A loop phenylalanine, lying between a mostly nonpolar loop and a helix bearing both charged and aromatic side chains, marked this site on a bacterial histidine phosphatase family protein. The binder was a nanobody. No experiments stand behind the structures or outcomes described here; all are predictions.

Target sequence: MSVLVLVKHALPQIDPMVPANQWRLSEEGQHFSQVLAQRLAQYELDLIFSSVEPKAIETAQIVATALEKPFEVVKDLHEHDRNSVGFLEKKRFEASVAQFFNQPDLLTFGNETANQAHHRFSRAVMGIIEKYTDKNIVLITHGTVLTLFVSRLVGIEPFAFWKDLELPSWVVLSHPDLGLRSVCKSINNENANGGNRS

Starting nanobody: EVQLVESGGGTVQPGGSLRLSCEVSGTGPRVQNYGWDRQAPGKQRELVATISRSGKTKYADSVKGRFAISRDKDKNTVYLEMNNLKPEDTAVYYCDVILIRRRSGDFYQSWGQGTQVTVSS

Modelled complex:
Amino acid sequence: MSVLVLVKHALPQIDPMVPANQWRLSEEGQHFSQVLAQRLAQYELDLIFSSVEPKAIETAQIVATALEKPFEVVKDLHEHDRNSVGFLEKKRFEASVAQFFNQPDLLTFGNETANQAHHRFSRAVMGIIEKYTDKNIVLITHGTVLTLFVSRLVGIEPFAFWKDLELPSWVVLSHPDLGLRSVCKSINNENANGGNRS
Amino acid sequence: EVQLVESGGGTVQPGGSLRLSCEVSGTGPRVQNYGWDRQAPGKQRELVATISRSGKTKYADSVKGRFAISRDKDKNTVYLEMNNLKPEDTAVYYCDVILIRRRSGDFYQSWGQGTQVTVSS
Repeated sequence: MSVLVLVKHALPQIDPMVPANQWRLSEEGQHFSQVLAQRLAQYELDLIFSSVEPKAIETAQIVATALEKPFEVVKDLHEHDRNSVGFLEKKRFEASVAQFFNQPDLLTFGNETANQAHHRFSRAVMGIIEKYTDKNIVLITHGTVLTLFVSRLVGIEPFAFWKDLELPSWVVLSHPDLGLRSVCKSINNENANGGNRS
Repeated sequence: EVQLVESGGGTVQPGGSLRLSCEVSGTGPRVQNYGWDRQAPGKQRELVATISRSGKTKYADSVKGRFAISRDKDKNTVYLEMNNLKPEDTAVYYCDVILIRRRSGDFYQSWGQGTQVTVSS
């Protein structure tokens, strides 16, 4: 049985003088990428892909090295484009993200609508899984695009789902039918009913 | 909730020096980055200096070589040493922190009330 694993990258090093899409992993993020690799070993992965963003590439490199697999960087797996939006206060940020999900055709937050981000991410994902049938695949990507993809596949509320995804976290889908198998919202979550969705 | 209290502002002549302080208190050690921003009359707020949790510093080009940011972990206080002050440095200076939102790992920023720095010609 083949799986598609969608991973939210590990914790980046914040640099407020540089756009977020250029951030690299923090030392803590590097550590938890090693832990992530140990957790992903259970899926017997064949192929590893990463978004173009350095924090995703570095997460993927650590996982690939630990699992002794190569990885490839793929276009259009990057996060929702909001680099023109600076840091916001907590209430305003959460309200902006909620509105983004609730009004998916309107440009209310950042430089892409939710539908635009979903479309480009979904095209990249579908291109990969159509090319590599019967393979266990992991994509190292980001919280907002992962949420858009999964929430629309399974019909769940995107804001609540997005809000709970930690750095790193992952979702397991069956491949190729894209049925939800499990969600691991936190690398430190030890809910023990098989190590998958509990 | 995080609390930020700035102090050390005042009026100085061109070429003078000031040291700003920001006491950081409140909920939890989730602060990832500390900074100083400023807002001059009629202008947008701009980031002046930043220091990461690990101690790495960066500065806006307009203040490099004149300003120094530092942190005292024991006092949980962030400092901005401002030397060779110019009239264009006149602004309200705000301490800021960047925090990880609990569980999700997304980031948000919080600012203090500000302290006035005036460089009179």

Numbering is sequential along each chain and follows no antibody scheme. That phenylalanine, target F87, met I98, F107 and Q109 of the binder's CDR3. Each mutant was made from, and compared with, the working design, the best one so far.

D106Y changed a CDR3 aspartate that lay against target F93 and W162. The mutant's affinity was estimated to be higher than that of the starting design. The tyrosine kept both contacts and also packed against target E94 and hydrogen-bonded to it. A ring with a polar tip probably suited this aromatic patch and its acidic edge. D106Y was carried forward.

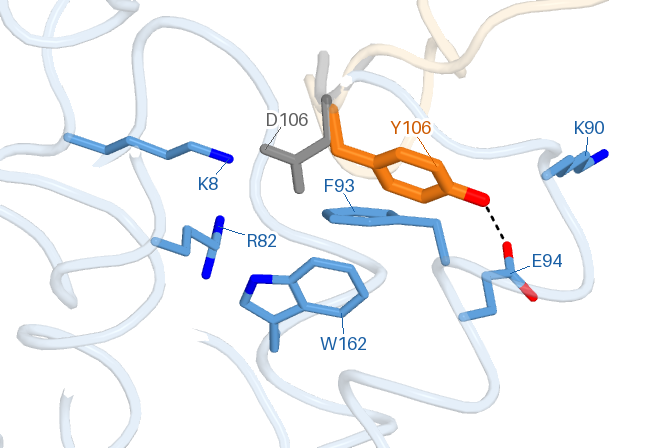
D106Y near target F93, E94 and W162, with the old side chain gray, the new one orange and target residues blue. These views use one predicted model apiece and draw its polar contacts as dashes; the text goes by what most predictions agree on, which may be fewer bonds.

G28T replaced a CDR1 glycine that had no lasting contact with the target. The predicted result was affinity parity. Threonine found no regular partner either, which likely explained the indifference, and the glycine stayed.

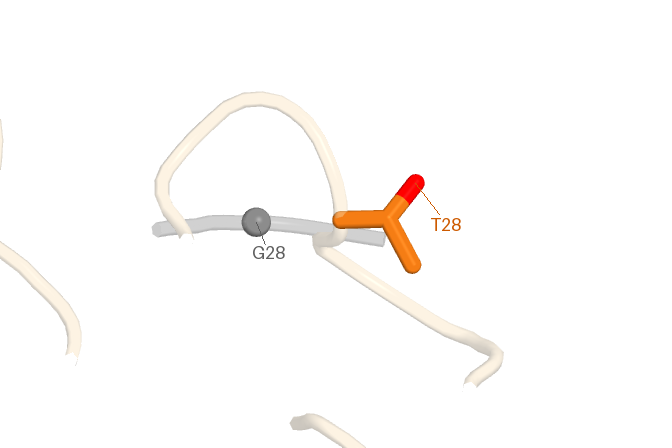
G28T, with the old binder laid onto the new pose and no target residue near enough to draw.

I98M altered the CDR3 isoleucine nestled against target I14, P16 and F87. In the model, this change lowered affinity sharply. Methionine reached the same residues, but binder F107 lost its contact with target F87. The branched isoleucine may have organized this hydrophobic cluster better than a longer, more flexible chain could. I98 was kept.

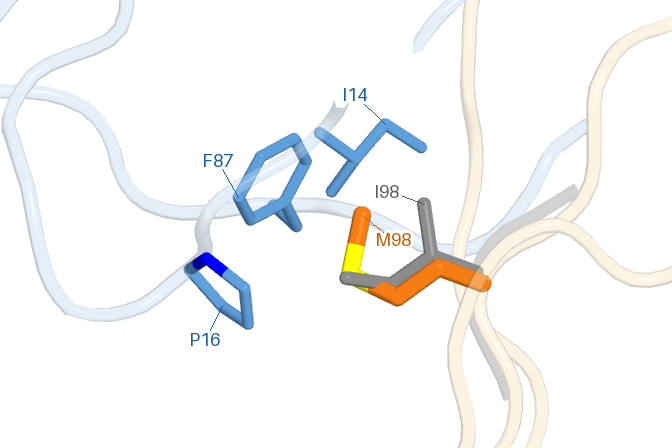
I98M among target I14, P16 and F87.

R103N replaced a CDR3 arginine that only grazed target K163, D164, L165 and E166. Modeling suggested that the binder roughly retained its affinity. Asparagine brushed most of the same stretch, so one marginal contact seemed to stand in for another. Binder R101 lost a salt bridge to target E94 at no evident cost. The change was not adopted.

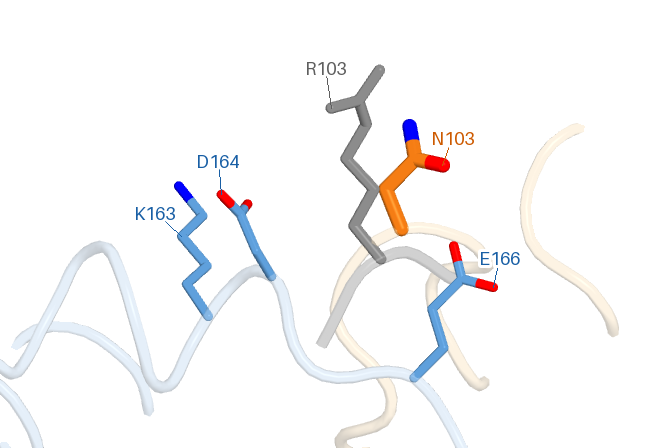
R103N beside target K163, D164 and E166.

Y106V exchanged the binder tyrosine that touched target F93, E94 and W162. The mutant's affinity was estimated to be lower than that of the working design. Valine still met both aromatics but missed target E94. Binder Y108 picked up target F93 and a hydrogen bond to E94, apparently without making up for the missing tyrosine. Y106 stayed.

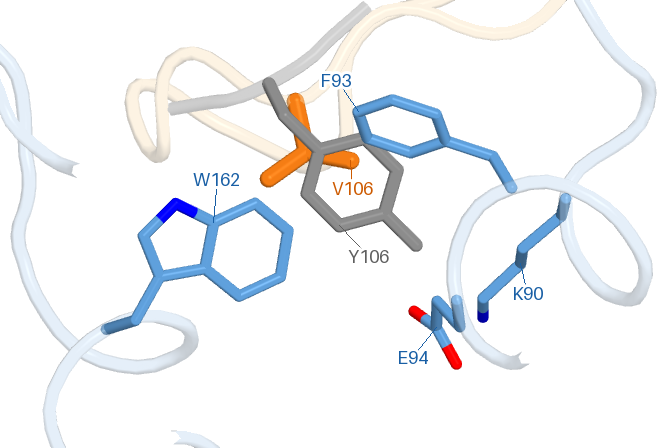
Y106V with target K90, F93, E94 and W162.

S52Q lengthened a CDR2 serine that just reached target Q13. The prediction came out near parity in affinity. Glutamine lay against Q13 and hydrogen-bonded to the backbone of target I14. The cost of ordering and desolvating a flexible polar chain may have offset these contacts. The serine remained.

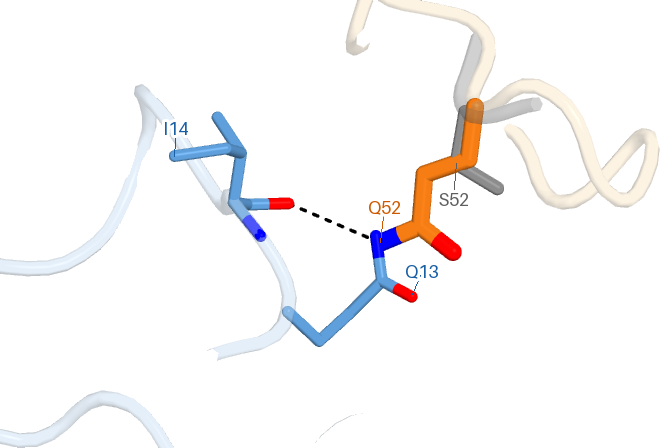
S52Q next to target Q13 and I14.

Q32Y put a ring in place of the CDR1 glutamine resting on target I14. Its computed effect was a large drop in affinity. Tyrosine kept I14 and added target L11, so the contacts did not explain the loss, though the bulkier ring may have fitted poorly beside this loop. The change was discarded.

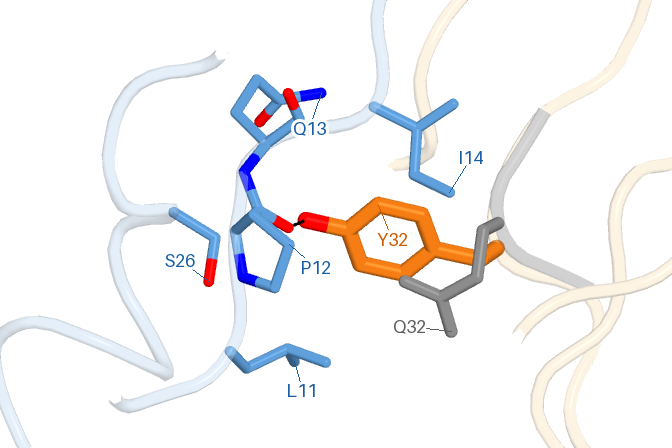
Q32Y near target L11, P12, Q13 and I14.

Y106K placed a positive charge where the binder's tyrosine met target F93, E94 and W162. Modeling suggested that the binder lost much of its affinity. The mutant could not be placed reliably on the target, leaving its contacts unknown. Lysine plausibly suited neither the aromatics nor nearby target K90 and K163. The tyrosine was kept.

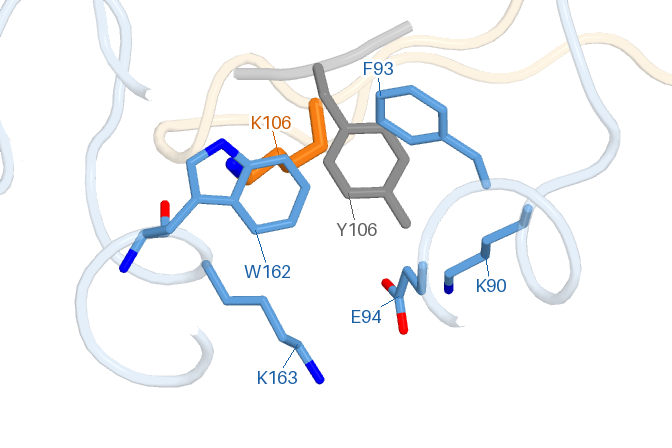
Y106K laid onto the earlier design's pose, with target K90, F93, E94, W162 and K163.

Q109K changed a CDR3 glutamine that leaned on target F87 and shared a backbone hydrogen bond with target L88. The predicted result was an affinity gain. Lysine made the same contacts, so they offered no explanation; longer-range attraction to target E89 was one possibility. Q109K joined D106Y in the working design.

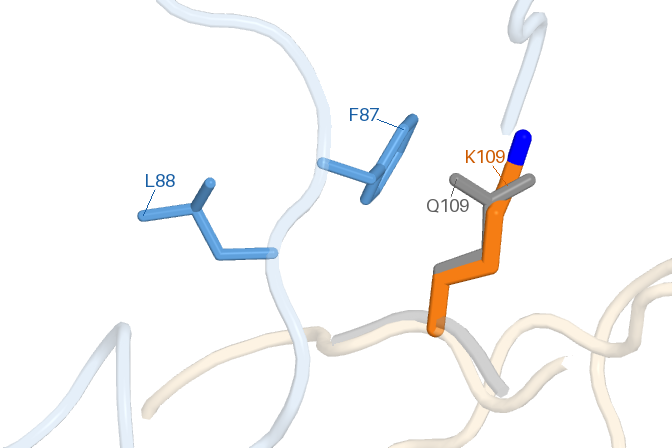
Q109K beside target F87 and L88.

Y108V shrank a CDR3 tyrosine that lay along target K90. This left the modeled affinity about unchanged. Valine touched target E89, K90 and F93, while binder F107 reached target L167 and binder R101 no longer sat near target K163. A smaller nonpolar group seemed adequate here, but the change was not taken up.

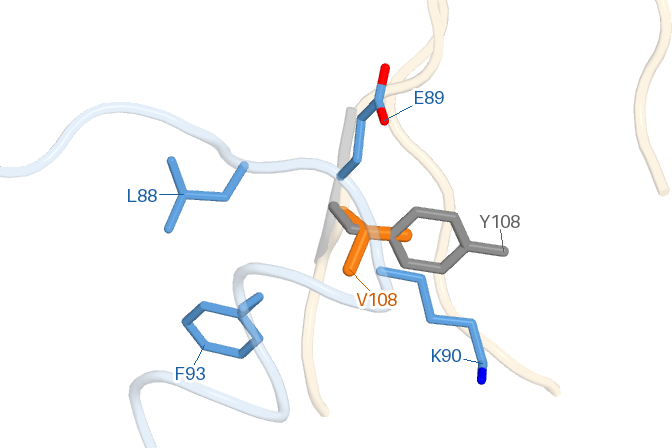
Y108V with target L88, E89, K90 and F93.

R101K replaced a CDR3 arginine that by now sat near the like charges of target K90 and K163, touching K163 and hydrogen-bonding to its backbone. The mutant's affinity was estimated to exceed that of the working design. Lysine left K163 and settled against K90, and binder R102 gained a salt bridge to target E28. Reduced repulsion, the new bridge or both may have helped. R101K was carried forward.

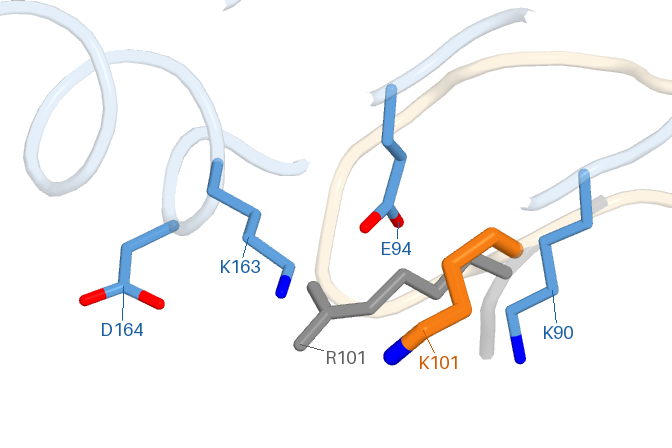
R101K near target K90, E94, K163 and D164.

Y106G removed the binder side chain that covered target F93 and W162 and hydrogen-bonded to E94. The prediction was an affinity loss. Glycine scarcely reached the aromatics, and contacts shifted elsewhere. Binder S104 lost its hydrogen bond to target K8 and its packing against K163. Binder R30 and R103 replaced R102 at target E28, and R103 gained a backbone bond to target L167. This rearrangement probably compensated only partly for the ring, and Y106 stayed.

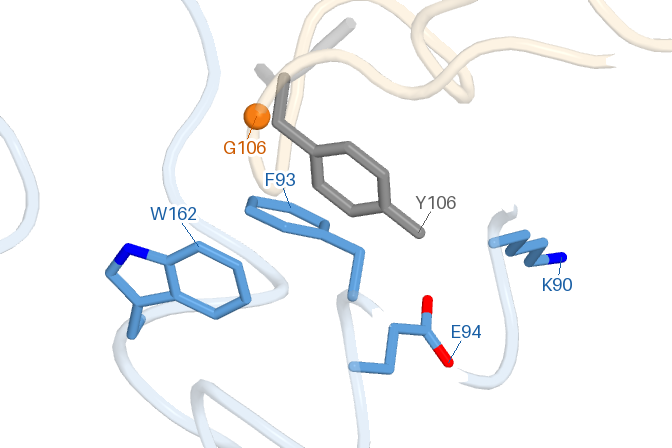
Y106G with target K90, F93, E94 and W162.

R103Y changed a binder arginine that now formed a salt bridge with target D164. In the model, it lowered affinity. Tyrosine lay against target E166 and N188, and binder G105 gained a backbone bond to target L165. However, the bridges to target D164 and E28 disappeared, as did binder S104's hydrogen bonds to target K8 and K163. Since asparagine had been tolerated in an earlier background, disturbance of the loop may have mattered as much as charge. R103 was kept.

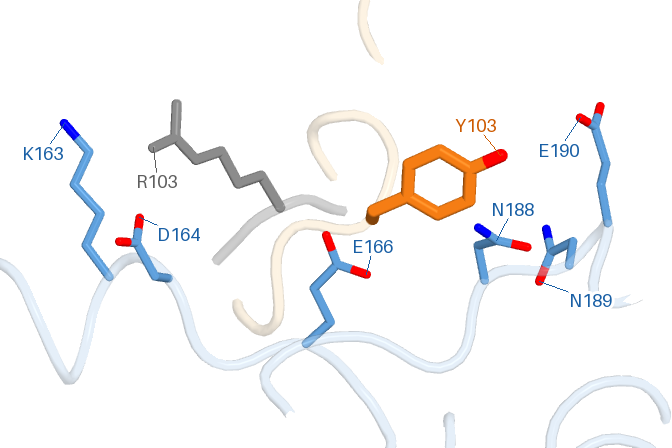
R103Y near target K163, D164, E166 and N188.

Y108Q substituted an amide for the binder ring resting on target K90. Modeling suggested a steep loss of affinity. No dependable binding pose emerged, but the tolerance of valine implied that this position needed nonpolar surface. The change was dropped.

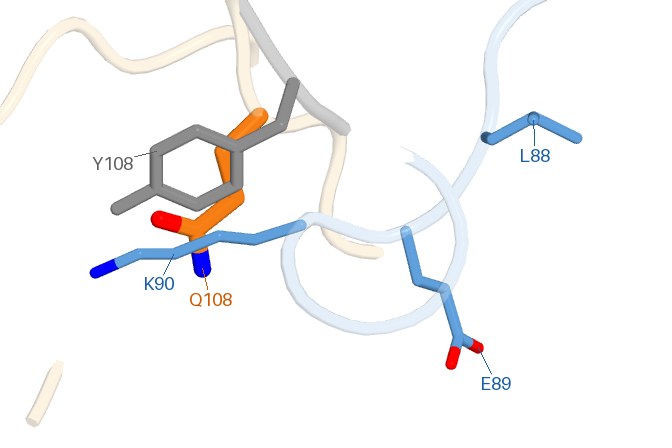
Y108Q beside target L88, E89 and K90.

Y59G stripped away a CDR2 tyrosine that skimmed target M17. The mutant's estimated affinity was close to that of the working design. Glycine made similarly faint contact, suggesting that the ring added little to the interface. The working design stood.

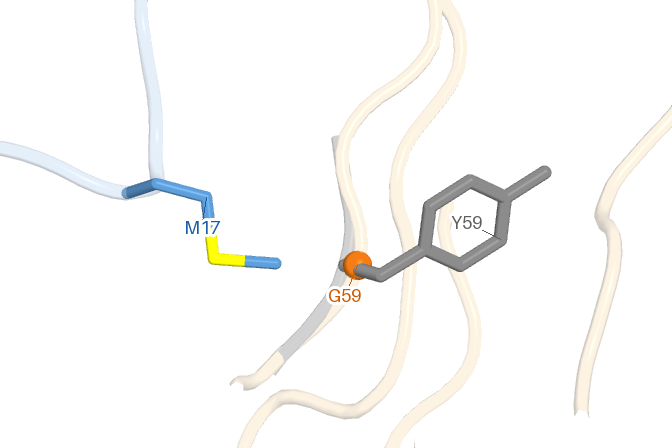
Y59G near target M17.

Y108E introduced an acid where the binder's tyrosine touched target K90. The predicted result was a large affinity loss, and the change was rejected. The model gave no trustworthy pose. Although glutamate could in principle pair with lysine, the binder more likely relied on nonpolar packing along the lysine's carbon chain, consistent with the valine and glutamine mutants.

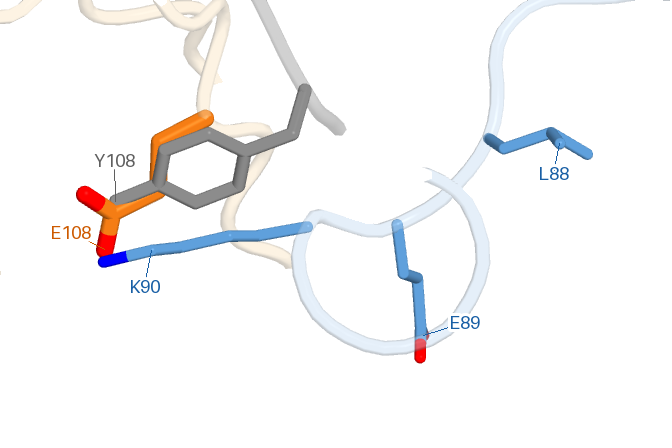
Y108E with target L88, E89 and K90.

The best design overall carried D106Y, Q109K and R101K. Its predicted affinity was far higher than that of the start, and its interface was modeled with confidence.

Final nanobody: EVQLVESGGGTVQPGGSLRLSCEVSGTGPRVQNYGWDRQAPGKQRELVATISRSGKTKYADSVKGRFAISRDKDKNTVYLEMNNLKPEDTAVYYCDVILIKRRSGYFYKSWGQGTQVTVSS

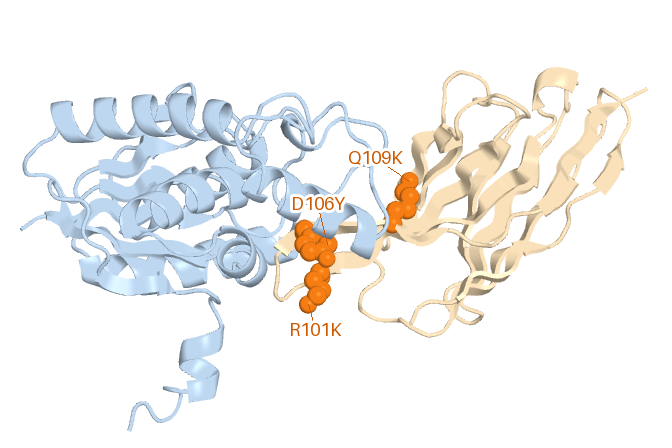
The whole final complex, target pale blue and binder pale orange, with the side chains changed by R101K, D106Y and Q109K as orange spheres.

The predictions favored an interface carried mainly by CDR3. Binder position 106 did best with tyrosine, spanning target F93, W162 and E94. Isoleucine at 98 suited the hydrophobic cluster around target I14, P16 and F87, alongside binder F107, which was never varied. Position 108 called for nonpolar surface, from tyrosine or valine. Lysine was preferred at 101 and 109, for less certain reasons, and salt bridges from binder K58, R102 and R103 to target D15, E28 and D164 completed the interface.

The changes tried at binder positions 28, 52 and 59 made little predicted difference. The models argued against small or charged residues at 106, glutamine or glutamate at 108, methionine at 98, and tyrosine at 32 or 103, even where the new side chain touched more of the target.